Fitting an antibody to a carrier domain

How do you cover an oily patch of protein without stranding the charges around it? That was the problem posed by this carrier domain-containing protein, where leucine, valine and phenylalanine side chains lay among acidic residues. The binder, an antibody Fv, had to accommodate both.

The target sequence was: MTALDMIREDLRTLLHDKGAQTGEINADTPLLNGPYDIDSLDLATLVVTLEEKTGLTPFANGFVLFHTAGELAALFGG

The starting heavy and light chains were: VH: QVQLQQSGPELVRPGASVKISCKASGYPVEYQPMNWVKQRPGQGLEWIGWIIPYDGKTKYNEKFKGKATLTVDKSSSTAFMQLSSLTSEDSAVYFCATLILLRLAYWGQGTTVTVSS VL: DIVMTQAAFSNPVTLGTSASISCRSSKSLLDSRGRTLLYWYLQRPGQSPQLLIYRVSRRASGVPDRFSGSGSGTDFALRISRVEAEDVGVYYCGQLLGFITTFGTGTKLELK

Numbering runs sequentially along each chain. Every structure and outcome here was computed, through comparisons of modelled interfaces, and none was measured.

At the start, heavy-chain CDR-H3 lay across the target's A44, V47, V48, F59 and F63. Heavy-chain W50 and light-chain F99 met target L41, while arginines from both chains paired with target E51 and E52. Each mutant was built from, and compared with, the best design so far, which I will call the working design.

1. The binder was changed by heavy-chain Y31L and light-chain R33I. What followed was a predicted impairment of binding. In CDR-H1, Y31 had rested against target L32 and N33, with a backbone hydrogen bond to S40; R33, in CDR-L1, had only grazed the target. The mutant could not be placed reliably, so the contacts offered no explanation, and we kept the starting design.

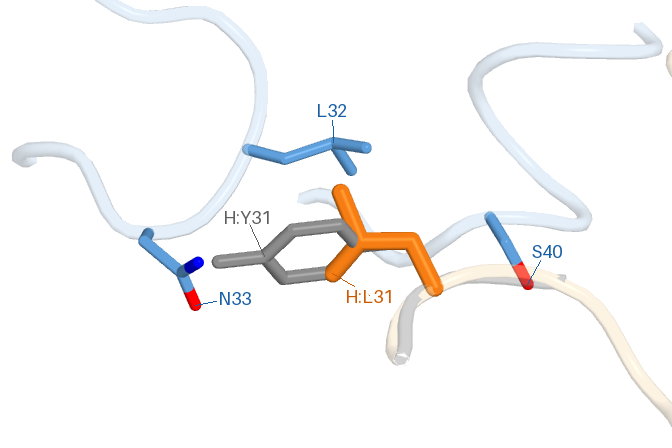
Heavy-chain Y31L beside target L32, N33 and S40, with the old side chain gray, the new one orange and target residues blue. In every panel, a dashed line is a polar contact in that particular model; the text follows the consensus of the predictions, so the two can differ.

2. Next came heavy-chain Y31D and Q32Y, predicted to bind more tightly than the working design. D31 kept the contacts with target L32 and S40 and added a hydrogen bond to N33, whose amide suits a carboxylate. Where Q32 had merely brushed target S40, the tyrosine ring settled against S40 and F63. Either change could have helped, and both were carried forward.

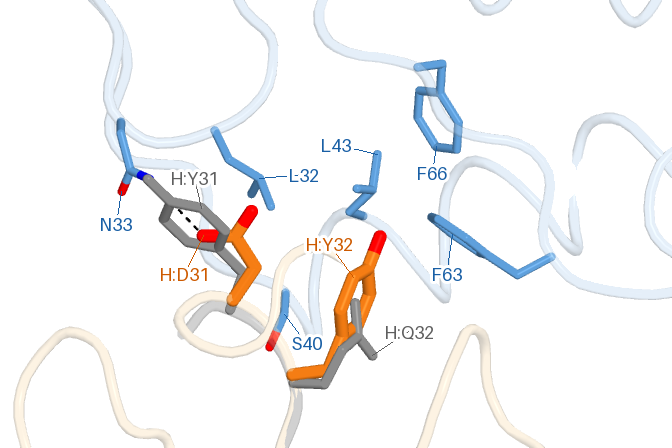
Heavy-chain Y31D and Q32Y with target L32, N33, S40 and F63.

3. The predicted consequence of heavy-chain P28M and L101F was weakened binding. M28 held on to target L65 but traded F63 for H67. In CDR-H3, F101 gave up target A44, kept V47 and F59, and reached L43, F63 and F66. So a wider reach was no guarantee. The ring may have fitted awkwardly, or CDR-H1 may have missed its rigid proline. Neither change was kept.

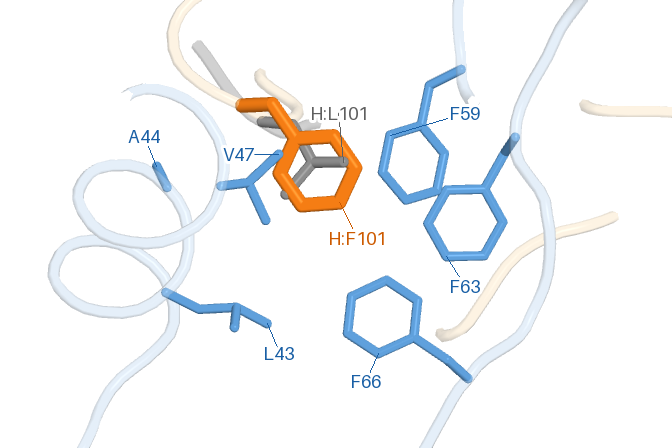
Heavy-chain L101F among target L43, A44, V47, F59, F63 and F66.

4. In the presence of light-chain A60L and S61Y, modelled binding appeared unaffected. Leucine, like alanine, only skimmed target A60. Tyrosine lost serine's hydrogen bond to the target N61 backbone, but still touched that residue and kept the backbone-to-backbone bond with target A60. Extra bulk seemed to buy nothing along CDR-L2, and the working design stood.

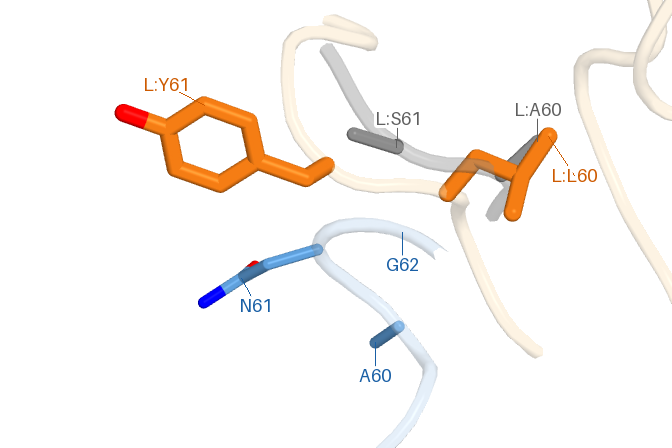
Light-chain A60L and S61Y near target A60, N61 and G62.

5. Swapped into the working design, heavy-chain L102I and light-chain Y54K severely impaired predicted binding. L102 had nestled against target A44 and V48, while Y54, a framework residue, had no consistent target contact. No dependable pose emerged. Isoleucine branches nearer the backbone and might have fitted that helix poorly, but losing tyrosine could equally have unsettled the antibody. Both were dropped.

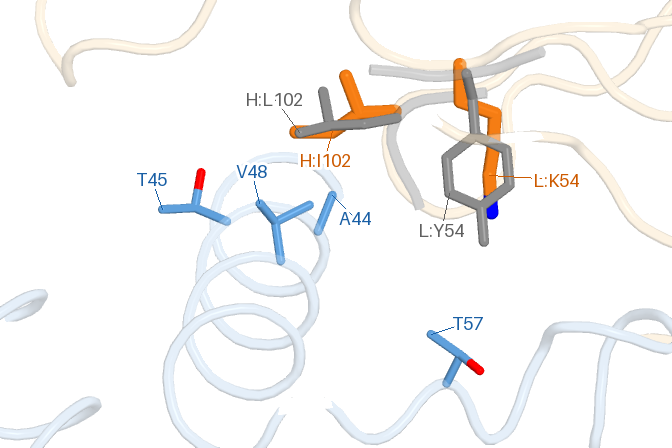
Heavy-chain L102I and light-chain Y54K with target A44, T45, V48 and T57.

6. The binder was then changed by heavy-chain Y32M and I100P, and a large impairment was predicted. Both original residues had leaned on target F63, and the mutant had no trustworthy placement. Methionine removed an aromatic face, and proline may have distorted CDR-H3, though their effects could not be separated. We retained neither.

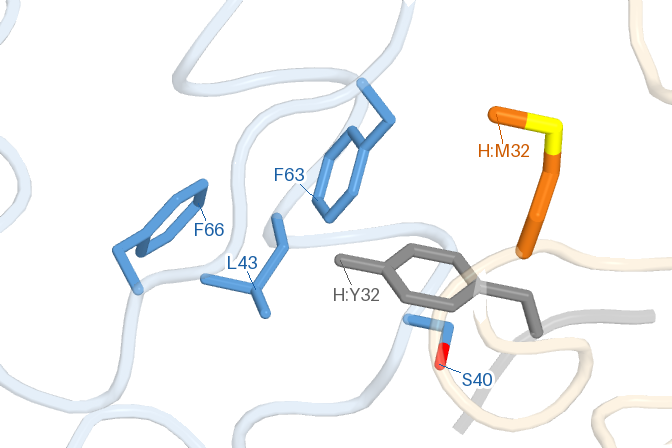
Heavy-chain Y32M near target S40, L43, F63 and F66.

7. Heavy-chain Y27F and Y54W, with light-chain S61K, gave a mutant probably indistinguishable from the working design in predicted binding. F27 still met target F63, suggesting that the hydroxyl was dispensable. W54 stayed against target N33 and added a hydrogen bond, while K61 touched target N61 but lost serine's hydrogen bonds. Gains and losses may have cancelled, and nothing was carried forward.

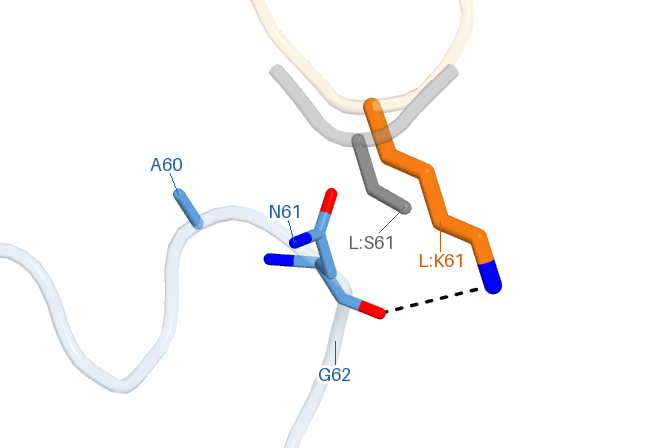
Light-chain S61K beside target A60, N61 and G62.

8. The consequence of light-chain D31N and R33G was strengthened binding in the prediction. The contacts hardly explained it. N31 just reached target L41, and glycine gave up arginine's contact with T45. Heavy-chain L104 gained target F59, while heavy-chain Y32 lost S40. Perhaps removing two charges and adding flexibility let CDR-L1 settle better. This became the working design.

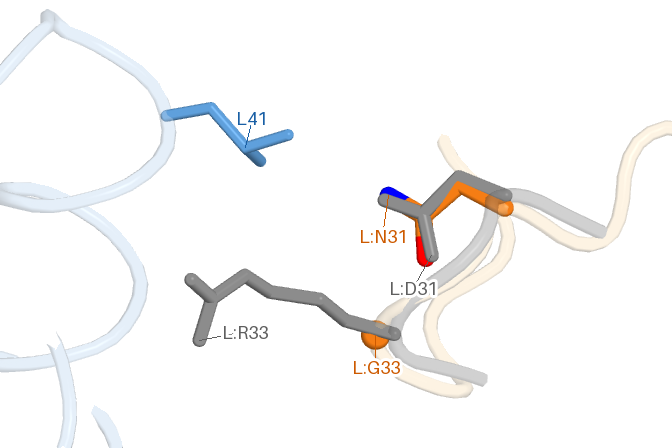
Light-chain D31N and R33G near target L41, with the old binder laid onto the new pose.

9. With heavy-chain K57R and L99Q present, computed binding appeared greatly diminished. Neither position had a steady target contact in the working design. R57 formed a salt bridge with target D39, and Q99 grazed L41. But the pose moved, and heavy-chain L101 and L102 lost target F66 and L41, respectively. A polar glutamine may have undermined the base of CDR-H3. The pair was discarded.

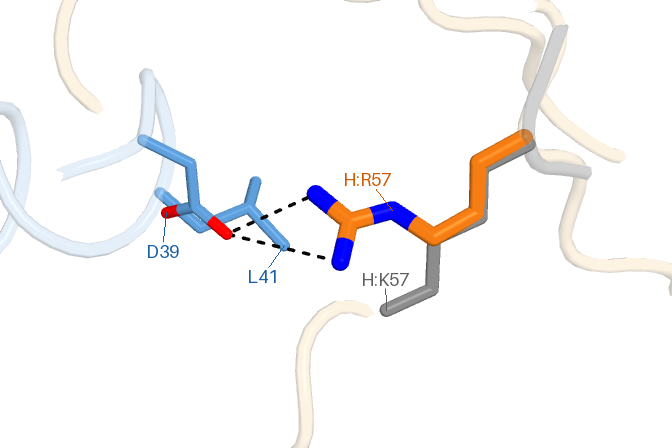
Heavy-chain K57R with target D39 and L41, the old binder laid onto the new pose.

10. Placed in the working design, heavy-chain I100Y and light-chain L96Y sharply reduced predicted binding. Y100 met target F63, just as isoleucine had. Y96, in CDR-L3, brushed target L41, but heavy-chain L102 lost that residue and heavy-chain L104 lost F59. The added bulk may have crowded the neighbouring loops, so the working design stayed as it was.

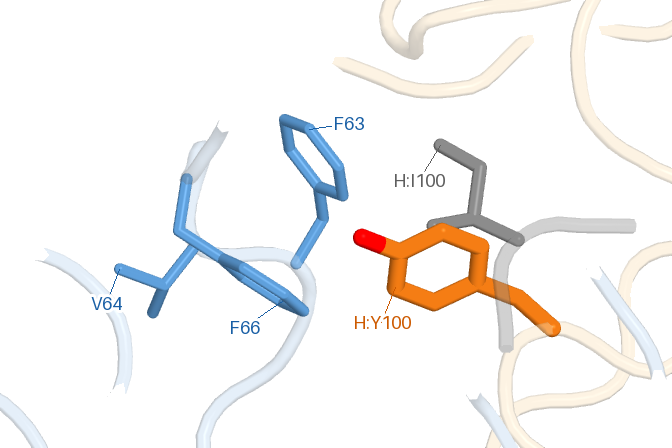
Heavy-chain I100Y beside target F63, V64 and F66.

11. The binder was changed by heavy-chain I100Y and light-chain R35N, with no net effect predicted. In a shifted pose, Y100 lay against target F59 and F63 and hydrogen-bonded to the V64 backbone, which isoleucine's side chain cannot do. N35 touched target V48 and E52, where arginine had only skimmed V48, but heavy-chain D31 lost its bond to N33. Neither change was adopted, though the result cast suspicion on L96Y in the previous mutant.

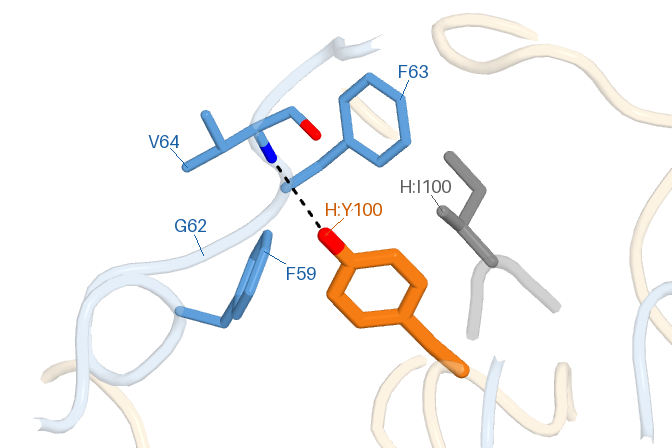
Heavy-chain I100Y with target F59, G62, F63 and V64.

12. Heavy-chain I52F and I100Y, with light-chain R35N, were predicted to bind more loosely than the working design. Only I52F distinguished this mutant from the previous one, so it was the likely cause. Isoleucine there had reached target L41; phenylalanine instead met D39, a charged partner ill suited to an oily ring. Y100 kept its bond to target V64, but heavy-chain Y54 lost N33. The set was rejected.

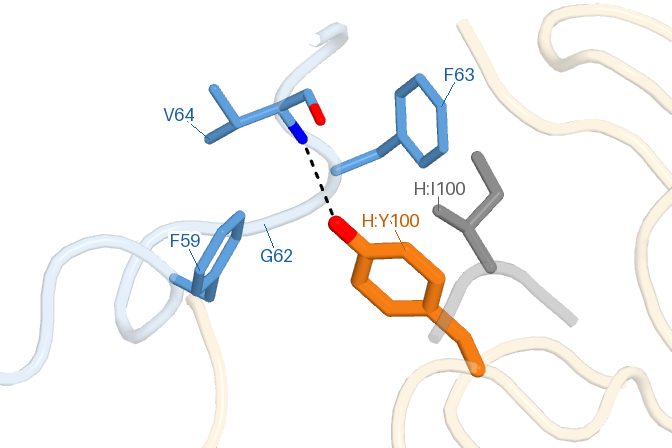
Heavy-chain I100Y near target F59, G62, F63 and V64.

13. The expected consequence of heavy-chain K57R and I100Y was preserved binding. R57 again paired with target D39, and Y100 again touched F63 and bonded to V64. As the pose shifted, heavy-chain W50 and I52 gained target L41, while heavy-chain D31 lost its N33 bond. Arginine thus seemed tolerable, pointing to L99Q as the trouble in mutant 9. We kept the working design.

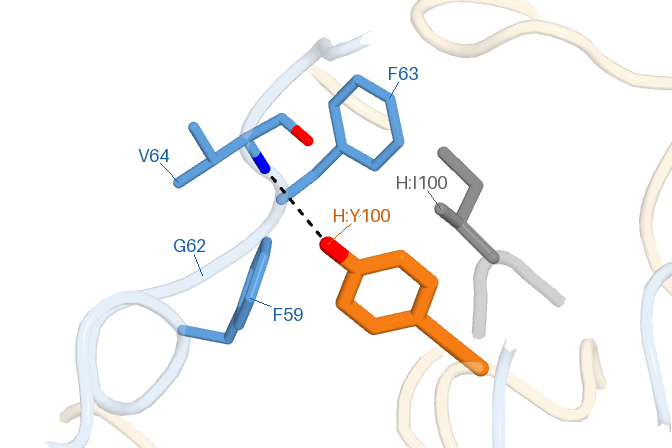
Heavy-chain I100Y alongside target F59, G62, F63 and V64.

14. In the presence of heavy-chain P28E and I100Y and light-chain G33K, modelled binding appeared enhanced. E28 kept proline's contacts with target F63 and L65, presumably through its carbon stem. Y100 engaged target F59, F63 and the V64 backbone in a shifted pose. K33 formed a salt bridge with target D17, where glycine had offered nothing. That bridge was a plausible contributor, but no mutant isolated it. All three were carried forward.

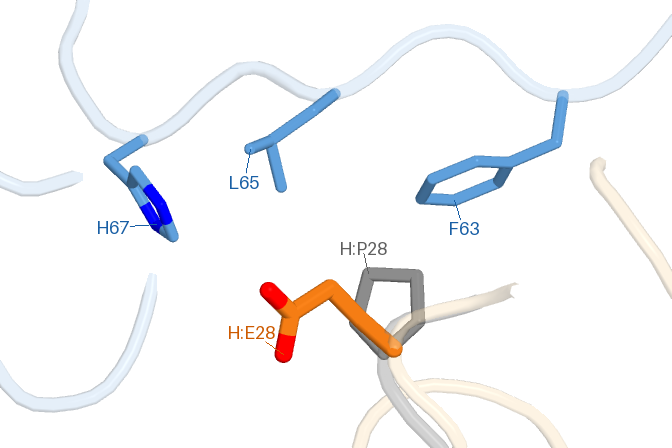
Heavy-chain P28E by target F63, L65 and H67, with the old binder laid onto the new pose.

15. Introduced into the working design, heavy-chain Y100V and light-chain R55T greatly impaired predicted binding. Valine still touched target F63 but lost F59 and the V64 hydrogen bond. Threonine, short and neutral, lost arginine's contact with target V48 and its salt bridge to E51. The pose moved, and heavy-chain W50 and I52 let go of target L41. Either shortening could have been costly, and neither was kept.

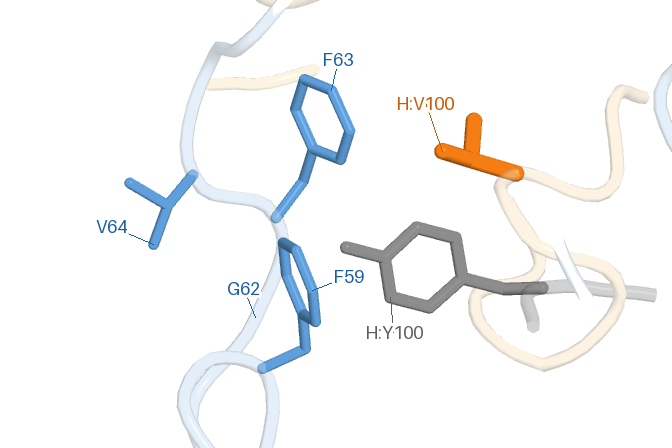
Heavy-chain Y100V with target F59, G62, F63 and V64.

16. The binder was changed by heavy-chain G26R and light-chain S61N and F99I. A loss of binding strength was predicted. R26 pressed against target F63, which glycine had only grazed, while heavy-chain Y27 lost that contact. Light-chain N61 still met target N61. I99 still touched target L41, but heavy-chain W50 and I52 no longer did. Disturbing these hydrophobic contacts may have been the cost, and the changes were dropped.

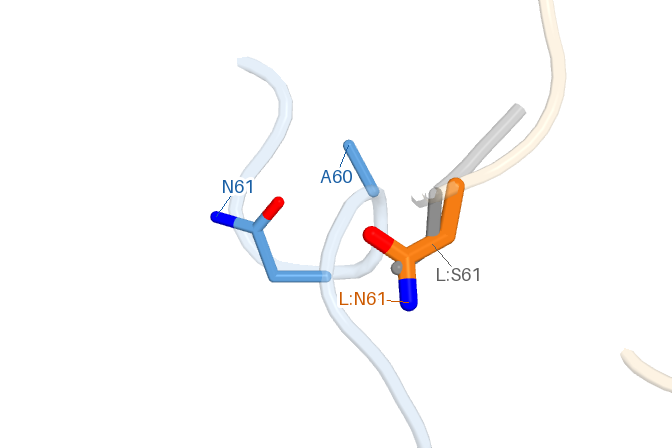
Light-chain S61N beside target A60 and N61.

The best design was therefore mutant 14. Relative to the start, it carried heavy-chain P28E, Y31D, Q32Y and I100Y, and light-chain D31N and R33K. It was predicted to bind far better, with moderate confidence in the modelled interface.

Its sequences were: VH: QVQLQQSGPELVRPGASVKISCKASGYEVEDYPMNWVKQRPGQGLEWIGWIIPYDGKTKYNEKFKGKATLTVDKSSSTAFMQLSSLTSEDSAVYFCATLYLLRLAYWGQGTTVTVSS VL: DIVMTQAAFSNPVTLGTSASISCRSSKSLLNSKGRTLLYWYLQRPGQSPQLLIYRVSRRASGVPDRFSGSGSGTDFALRISRVEAEDVGVYYCGQLLGFITTFGTGTKLELK

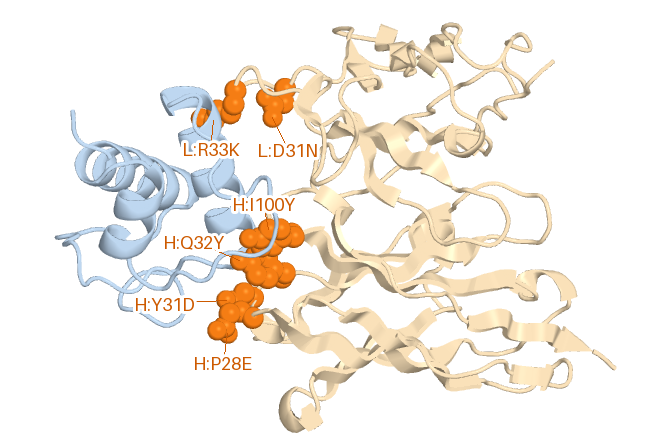
The whole final complex, with the target pale blue, the binder pale orange and side chains differing from the start as orange spheres.

So what did this target want? The predictions favored a hydrophobic centre: heavy-chain L101 and L102 over target A44, V47, V48 and F59, and heavy-chain W50 and I52 with light-chain F99 around target L41. Target F63 suited a ring at heavy-chain 27, and tyrosine at heavy-chain 100 also served the V64 backbone, though it was never tested alone. Around that centre, they favored polar partners: heavy-chain D31 and Y54 by target L32 and N33, and light-chain K33, R35 and R55 opposite target D17, E52 and E51, respectively.

The predictions argued most directly against phenylalanine at heavy-chain 52. Less certainly, they disfavored glutamine at heavy-chain 99, tyrosine at light-chain 96, reshaping CDR-H3 with P100, F101 or I102, and shortening heavy-chain Y100 together with light-chain R55. Above all, they favored adding polar contacts only where the hydrophobic centre stayed seated.